# Fitting a nanobody to a CheY-like receiver domain

A glutamate on one of the target's helices lies at the centre of this binding site, offering both its carboxylate and its backbone to a hydrogen-bonding partner. The target is a CheY chemotaxis protein or CheY-like receiver (REC) domain from Chitinophagaceae, possibly one domain of a larger protein. The binder is a nanobody of 113 residues.

Target sequence: MTTPYEPGQVLRILIAEDDIDDQEILGETLDKLHPAAEVVMVSNGLKAVKNLEASSDDALPNLMILDYNMPELNGEQVLEALSGHPRYNRIYKVVLSTSSSPYYKSACLALGAHGYHTKPTSFIEFEELISALLEACTNHQF

Starting nanobody: QVQLQESGGGLVQPGGSLRLSCAASGTDLSKYLVGWYRQAPGKERELVASILSIGIAEYAESVEGRFTISRDNVKNTLYLQMNSLKPEDTAMYYCRDFPTDSWGQGTQVTVSS

Modelled complex:
């Protein structure tokens, strides 16, 4: 029972999001809520996998936020690519989707996602969601 | 410690083929981004090809359609098949394990008539 994030460490966040407007909202929200975090933004699932596979173990993200619908690899396919590799077990993994489908949610959780959330429609709701994800990530017992 | 050992270089005529190998120990080449670089005299080292654990490869424009990266998971060995070689492919070729930033000593490829 160890946590992947220790207080005082730089929080590393990987975001895979193909929509430029959503990228901007996520980036601005994180800048406001946790300006010290190291955020890497990639525009598709393949780039997310490439980032993880090119990183040393010490540089892996603490939190990964995946859009469900993305070109190249979608969020579910990214989770599948990471599944069963202990190296990625300490990453807190969250999927954001425009769909509230219990079907998609169940599939993502089965592949190792720690959360599945419907994308908010307002900036205030985005702030509330991101704040909750940051707290869940830093307090999670893996 | 990661150790990478390239082989398969040599002298070849234009239009010829070579297959480079990179044997690895201390890392599992099948799990990470791995690739081939080359360095011609007086030039900077450049990425030639890379491959992800899921088998998707990327190539430099200068070699696309002529070179193929692959790996043998049983032998823990990375390959670069080089076809239709040109004089501008002459270089020292290196394999790289990206997560550890580990490199081999290189293997020389010389393409001359």
């Amino acid at each position: 029972m160890t946590t992947p994030y220790e207080p005082g460490q730089v929080l590393r966040i990987l975001i895979a999001e193909d929509d430029i407007d959503d990228q901007e909202i996520l980036g601005e929200t994180l800048d406001k809520l946790h300006p010290a975090a190291e955020v890497v933004m990639v525009s598709n699932g393949l780039k997310a996998v490439k980032n993880l596979e090119a990183s040393s173990d010490d540089a892996l993200p603490n939190l990964m936020i995946l859009d469900y619908n993305m070109p190249e690899l979608n969020g579910e396919q990214v989770l599948e690519a990471l599944s069963g590799h202990p190296r990625y077990n300490r990453i807190y993994k969250v999927v954001l989707s425009t769909s509230s489908s219990p079907y998609y949610k169940s599939a993502c959780l089965a592949l190792g996602a720690h959360g599945y959330h419907t994308k908010p429609t307002s900036f205030i709701e985005f702030e509330e969601l991101i704040s909750a994800l940051l707290e869940a990530c830093t307090n999670h017992q893996f | 410690q990661v150790q990478l050992q390239e082989s398969g270089g040599g002298l070849v005529q234009p239009g010829g083929s070579l297959r480079l190998s990179c044997a690895a120990s201390g890392t599992d080449l099948s799990k990470y981004l791995v690739g081939w670089y080359r360095q011609a005299p007086g030039k900077e080292r450049e990425l030639v090809a890379s491959i992800l654990s899921i088998g998707i490869a990327e190539y430099a424009e200068s070699v696309e359609g002529r070179f193929t990266i692959s790996r043998d998971n049983v032998k823990n060995t990375l390959y670069l098949q080089m076809n239709s070689l040109k004089p501008e492919d002459t270089a020292m070729y290196y394999c790289r394990d990206f997560p550890t930033d580990s490199w081999g000593q290189g293997t020389q490829v010389t393409v001359s008539s």

All structures and binding outcomes here are computed, and none has been measured. Residues are numbered sequentially along each chain, not by an antibody scheme.

In the starting model, that glutamate, E53, forms hydrogen bonds with the binder's L33 in CDR1 and S53 in CDR2, while F98 in CDR3 rests on the target's neighbouring A54. Each variant is built from the working design, the best so far, and compared with it.

## E58Q

The substitution E58Q, in CDR2, is predicted to weaken binding greatly. The binder's E58 forms a salt bridge with the target's K50, and with glutamine in its place the nanobody has no reliable pose. Glutamine is about the same size and can still form hydrogen bonds, so the negative charge is probably what matters. E58 stays.

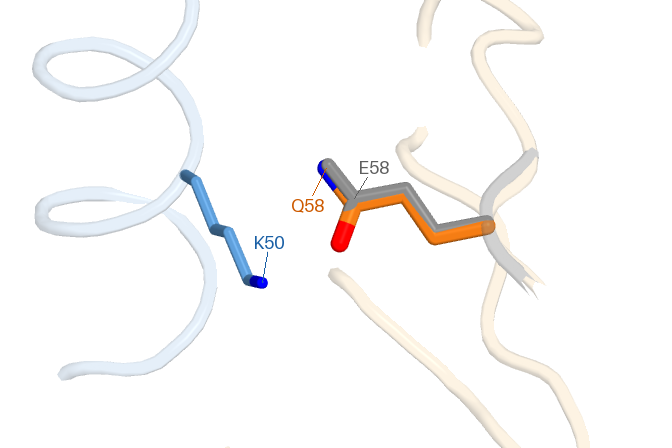
E58Q beside target K50, overlaid on the earlier design's pose, with the old side chain gray, the new one orange and the target's residue blue. The close-ups each come from a single predicted structure, whose polar contacts are dashed; some don't hold up in repeat predictions, and the text doesn't count them.

## S53Y

With S53Y, also in CDR2, the modelled interaction gets much weaker. The binder's serine hydrogen-bonds to the target's E53 through both its backbone and its hydroxyl, whereas the tyrosine variant cannot be placed with confidence. Tyrosine also has a hydroxyl, but carries it at the far end of a bulky ring, where it is unlikely to reach the same partner.

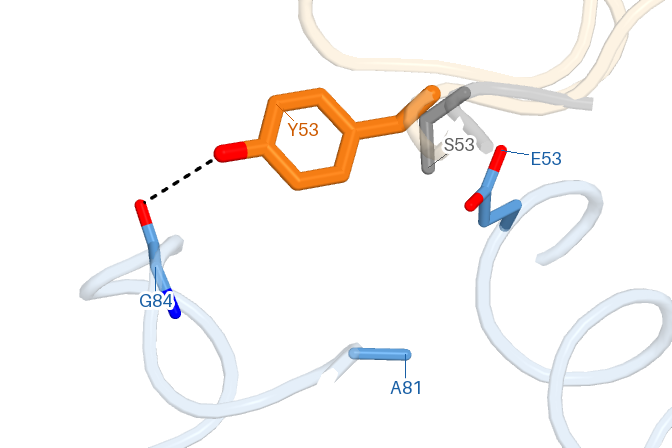
S53Y with target residues E53, A81 and G84.

## L33F

In CDR1, L33F is far inferior by the score. The binder's L33 lies against the target's K50, E53 and A54, and its backbone hydrogen-bonds to E53. No dependable complex emerges with phenylalanine. Both side chains are hydrophobic, which suggests a problem of shape: the larger, rigid ring may push the loop's backbone away from the helix.

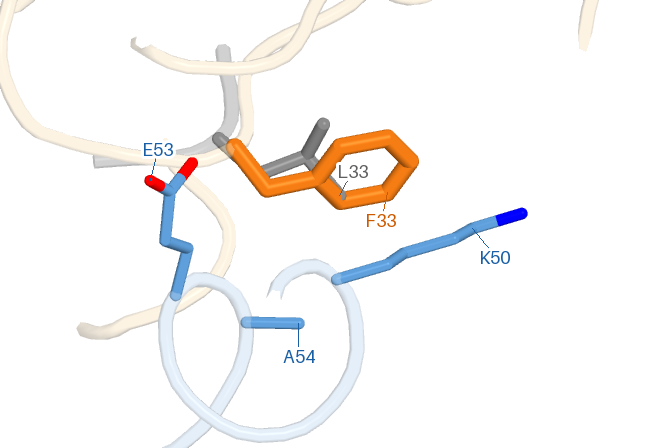
L33F with target residues K50, E53 and A54.

## P99K

P99K, in CDR3, is predicted to diminish binding sharply. The proline only grazes the target's E53, A54, S55, S56 and R87, yet replacing it leaves the nanobody's position uncertain. Lysine may be too long for this space, and its positive charge may be unwelcome near R87. The starting sequence remains the working design.

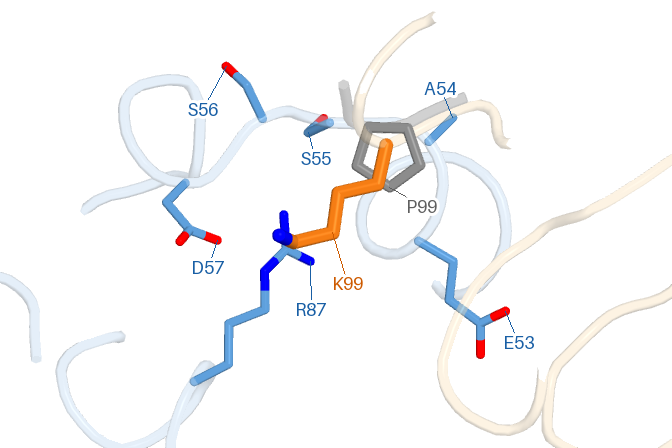
P99K with target residues E53 through D57 and R87.

## Y32H

The CDR1 substitution Y32H is predicted to strengthen binding. Tyrosine leans on the target's R87, while the smaller histidine makes only glancing contact with R87 and E53.

The gains appear elsewhere. The binder's K31 now hydrogen-bonds to the backbone of the target's A81 and, through its own backbone, to the target's Y88. The binder's P99 settles against R87, although L33 gives up one of its backbone hydrogen bonds to E53. A smaller ring plausibly lets the surrounding loops seat better. H32 is carried forward.

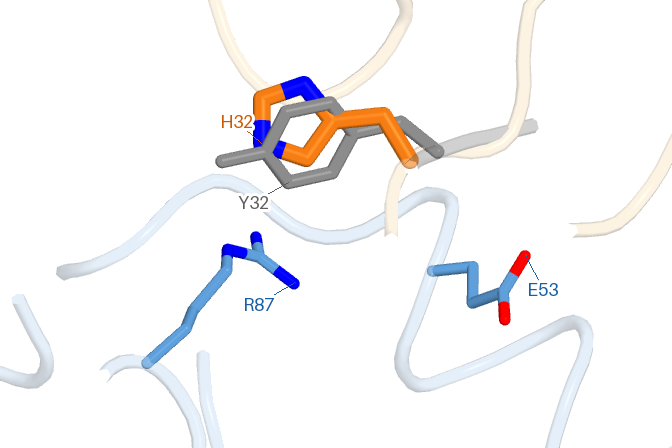
Y32H with target residues E53 and R87.

## S53D

S53D makes the modelled interaction much weaker than in the new working design. Serine's hydrogen bonds to the target's E53 give way to a complex with no trustworthy arrangement. Aspartate is fairly small, but it replaces a hydrogen-bond donor with a carboxylate facing another carboxylate, so repulsion is a likely cause.

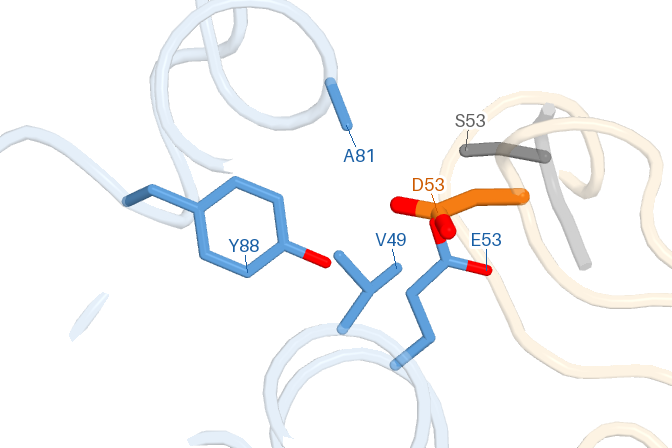
S53D overlaid on the earlier design's pose, with target residues V49, E53, A81 and Y88.

## L52G

A large loss of binding is predicted for L52G in CDR2. In the working design, this leucine covers the target's V49, K50 and E53, while the glycine variant finds no convincing pose. Even charged residues such as lysine and glutamate have hydrocarbon stems that suit a nonpolar neighbour. Glycine presumably leaves that surface bare and may also loosen the loop.

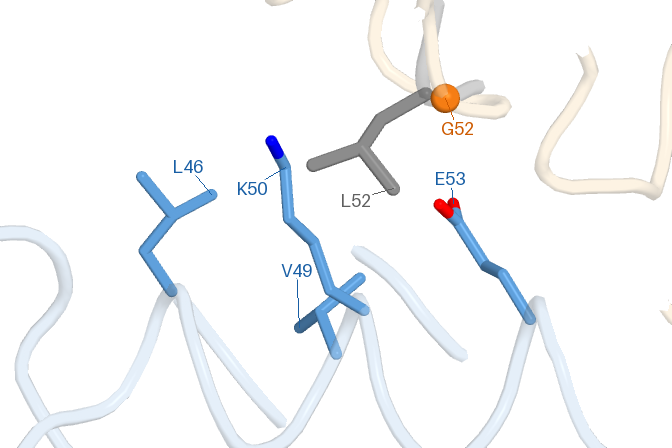
L52G with target residues L46, V49, K50 and E53.

## K31L+L52I

Together, K31L+L52I are predicted to boost binding. In CDR1, lysine lies against the target's H85 and Y88 and hydrogen-bonds to A81 and Y88. Leucine gives up those bonds and rests on H85 and R87. In CDR2, isoleucine keeps the old leucine's contacts with the target's V49, K50 and E53. Meanwhile, the binder's P99 trades contact with R87 for contact with A54.

Nonpolar packing against a histidine ring and an arginine stem may make up for the lost hydrogen bonds, but neither substitution is tested alone, so neither can take the credit. Both enter the working design.

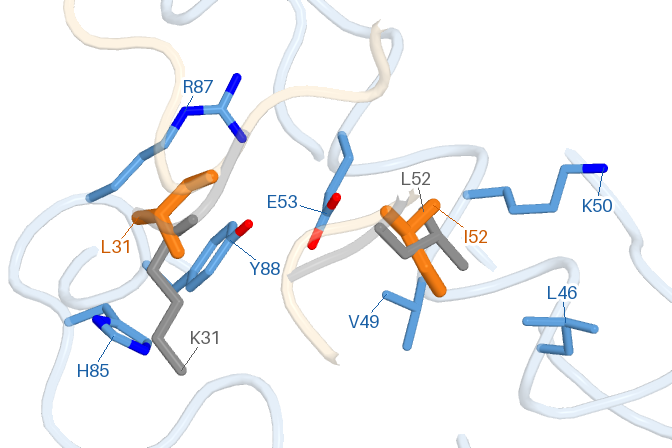
K31L+L52I with target residues including V49, K50, E53, H85, R87 and Y88.

## F98Y+P99H

The CDR3 pair F98Y+P99H is inferior by the score. Tyrosine sits on the target's A54 as phenylalanine does. Histidine exchanges proline's packing on the target's E53 and A54 for packing on S55 and S56, and it hydrogen-bonds to R87 and the backbone of S55. The binder's I52 and I56 also gain contact with the target's L46 and L73, respectively.

These added contacts do not explain the decline. Burying new polar groups may cost more than it returns, but the two substitutions cannot be separated. Neither is kept.

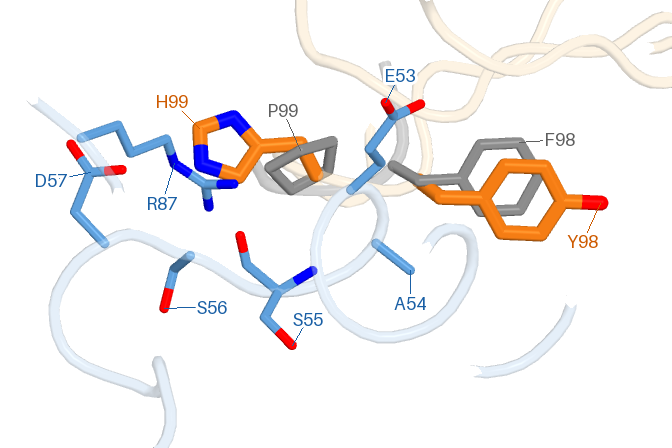
F98Y+P99H with target residues E53 through D57 and R87.

## I54Q+P99Y

I54Q+P99Y is predicted to weaken binding severely. In the working design, I54 of CDR2 touches the target's A81, and P99 rests on the target's E53 and A54. The variant's placement is too uncertain to assign new contacts. A polar amide may be a poor partner for alanine's methyl group, tyrosine may crowd CDR3, or both effects may contribute.

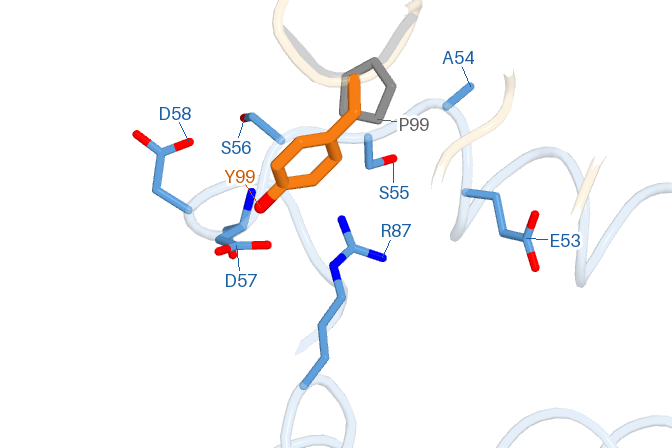
P99Y overlaid on the earlier design's pose, with target residues E53 through D58 and R87.

## L31V+P99L

The modelled interaction gets much weaker with L31V+P99L. Valine retains contact with the target's H85 but no longer reaches R87. Leucine at binder position 99 keeps proline's partners, E53 and A54, and extends onto S55 and S56. Elsewhere, the binder's I52 and E58 pick up the target's L46, and I56 picks up L73.

Wider contact again fails to bring improvement. The lost packing on R87 and the extra bulk in CDR3 are possible causes, though the contacts alone do not account for so large a drop.

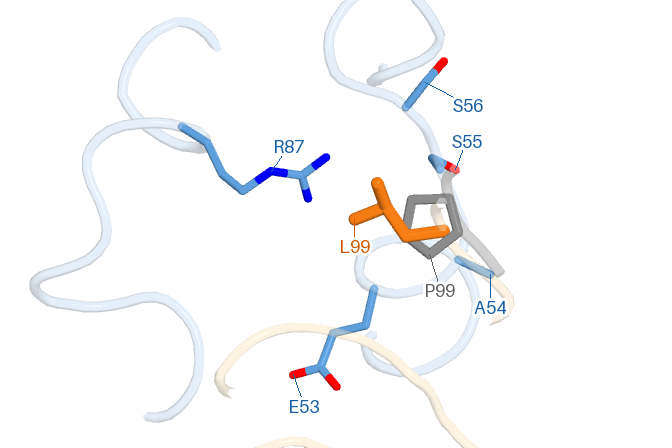
P99L with target residues E53 through S56 and R87.

## S53F+P99Y

The variant S53F+P99Y is far inferior to the working design by the score. It yields no reliable pose to replace the one in which serine bonds to the target's E53 and proline lies on E53 and A54. Phenylalanine has no hydroxyl to offer the glutamate, and both rings add considerable volume. Either substitution could be responsible.

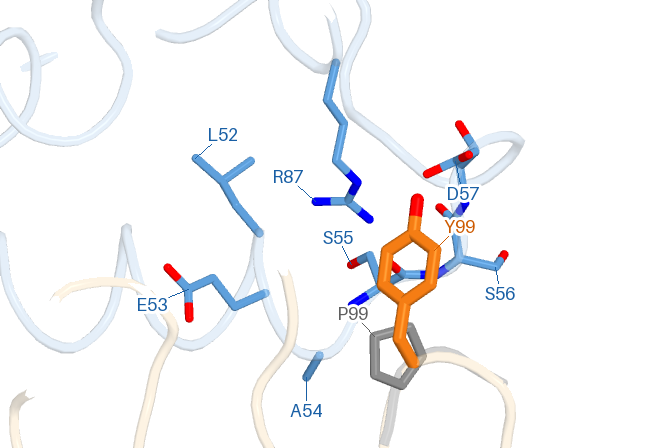
P99Y overlaid on the earlier design's pose, with target residues L52 through D57 and R87.

## P99A

P99A is predicted to strengthen binding. Proline's packing on the target's E53 and A54 is replaced by a hydrogen bond between the alanine's backbone and that of the target's S56.

Proline has no amide hydrogen, and its ring restricts the main chain. Alanine lifts both limits while adding no bulk. Lysine, histidine, tyrosine and leucine also free the backbone, yet variants carrying them fare worse, so small size is probably part of the benefit. A99 joins the working design.

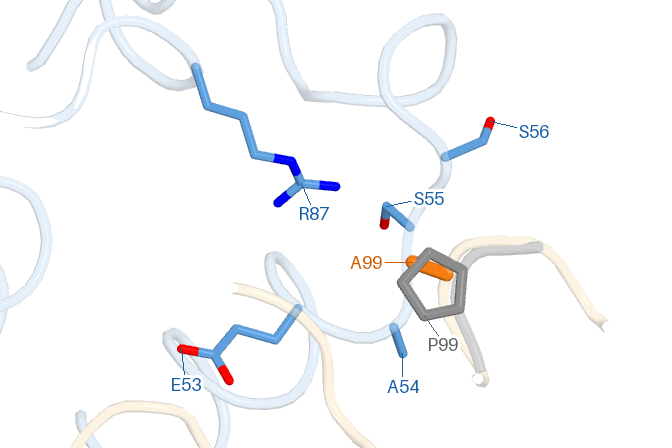
P99A with target residues E53 through S56 and R87.

## L31V

On its own, L31V is predicted to diminish binding. Here valine touches the target's H85 and R87, just as leucine does, and the binder's I54 gains contact with the target's L73. The contacts therefore offer no clear explanation, although the shorter, beta-branched side chain may fit the same partners less snugly. The result suggests that valine also contributes to the decline with L31V+P99L. L31 is retained.

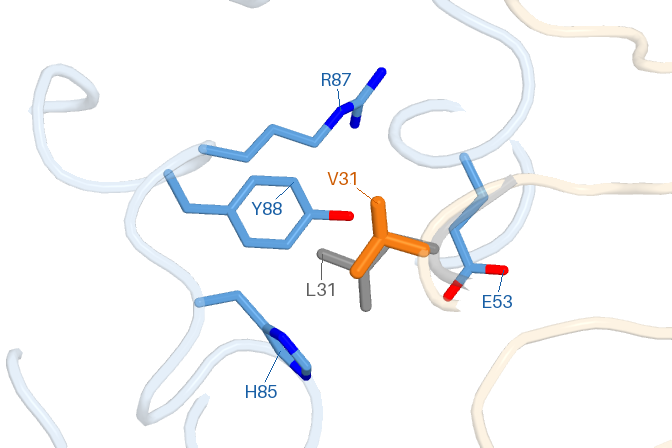
L31V with target residues E53, H85, R87 and Y88.

## A99V

With A99V, the modelled interaction gets weaker. Valine lies against the target's E53, A54 and S55, but the backbone hydrogen bond to S56 disappears. The binder's L33 also loses contact with A54, while I54 gains the target's L73. Even this modest increase in size appears to shift CDR3 away from its backbone pairing, and alanine stays.

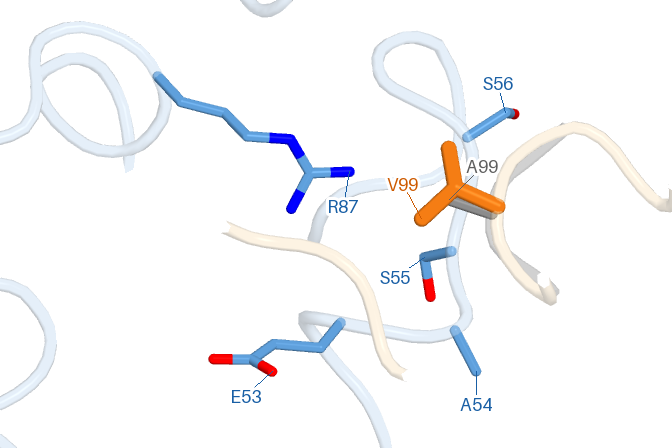
A99V with target residues E53 through S56 and R87.

## H32R+S53R

H32R+S53R is predicted to weaken binding greatly. Where histidine only brushes the target's E53 and R87, the binder's R32 presses on E53 and brings its positive charge close to that of R87. The binder's R53 keeps a backbone hydrogen bond to E53 but loses serine's side-chain bond, instead bonding to the backbone of the target's A81 and lying against H85.

CDR1 is disturbed too. L31 loses both H85 and R87, and L33 exchanges its bond with the backbone of E53 for one with the side chain. The binder's E58 gains contact with the target's L46. Arginine might seem a natural partner for a glutamate, but repulsion and crowding probably outweigh any attraction here. Neither substitution is kept.

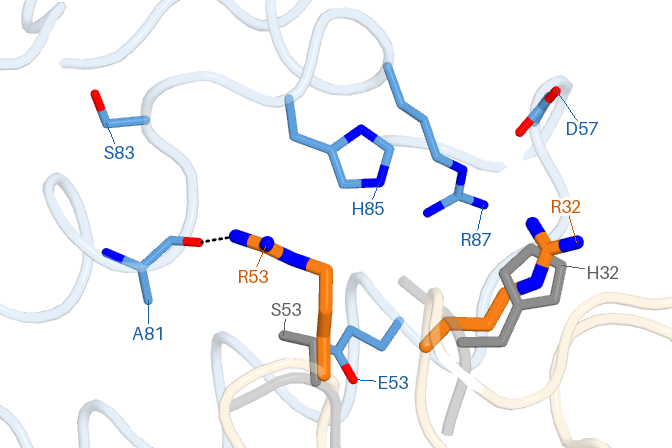
H32R+S53R with target residues including E53, A81, H85 and R87.

## K31L+Y32H+L52I+P99A

The best design overall carries K31L+Y32H+L52I+P99A. It is predicted to bind far more strongly than the starting nanobody, and its interface is modelled with confidence.

Final nanobody: QVQLQESGGGLVQPGGSLRLSCAASGTDLSLHLVGWYRQAPGKERELVASIISIGIAEYAESVEGRFTISRDNVKNTLYLQMNSLKPEDTAMYYCRDFATDSWGQGTQVTVSS

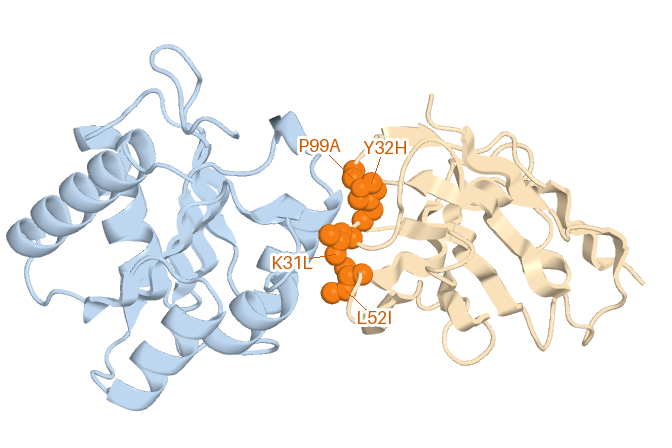
The whole final complex, with the target pale blue, the binder pale orange and the side chains that differ from the start as orange spheres.

## What this target wants from a binder

The predictions favor a few precise polar anchors. The target's E53 takes hydrogen bonds from the binder's small S53 and pairs with the backbone of L33. The target's K50 calls for a negative charge at binder position 58, and the backbone of its S56 is best met by alanine at position 99.

Around these anchors, the models favor well-fitted nonpolar side chains. The binder's L31 rests on the target's H85 and R87, L33 on E53 and A54, and I52 on V49, K50 and E53. The binder's I54, I56 and F98 cover the target's A81, L46 and A54, respectively, though their individual contributions are untested. At binder position 32, histidine is preferred to tyrosine despite making less direct contact.

The predictions argue against neutralizing binder position 58, removing the side chain at 52, enlarging 33 to phenylalanine or shortening 31 to valine. They also disfavor bulk or charge at 53, side chains larger than alanine at 99 and, more tentatively, added positive charge near the target's R87. On this surface, a close fit that preserves the polar anchors is predicted to count for more than additional contacts.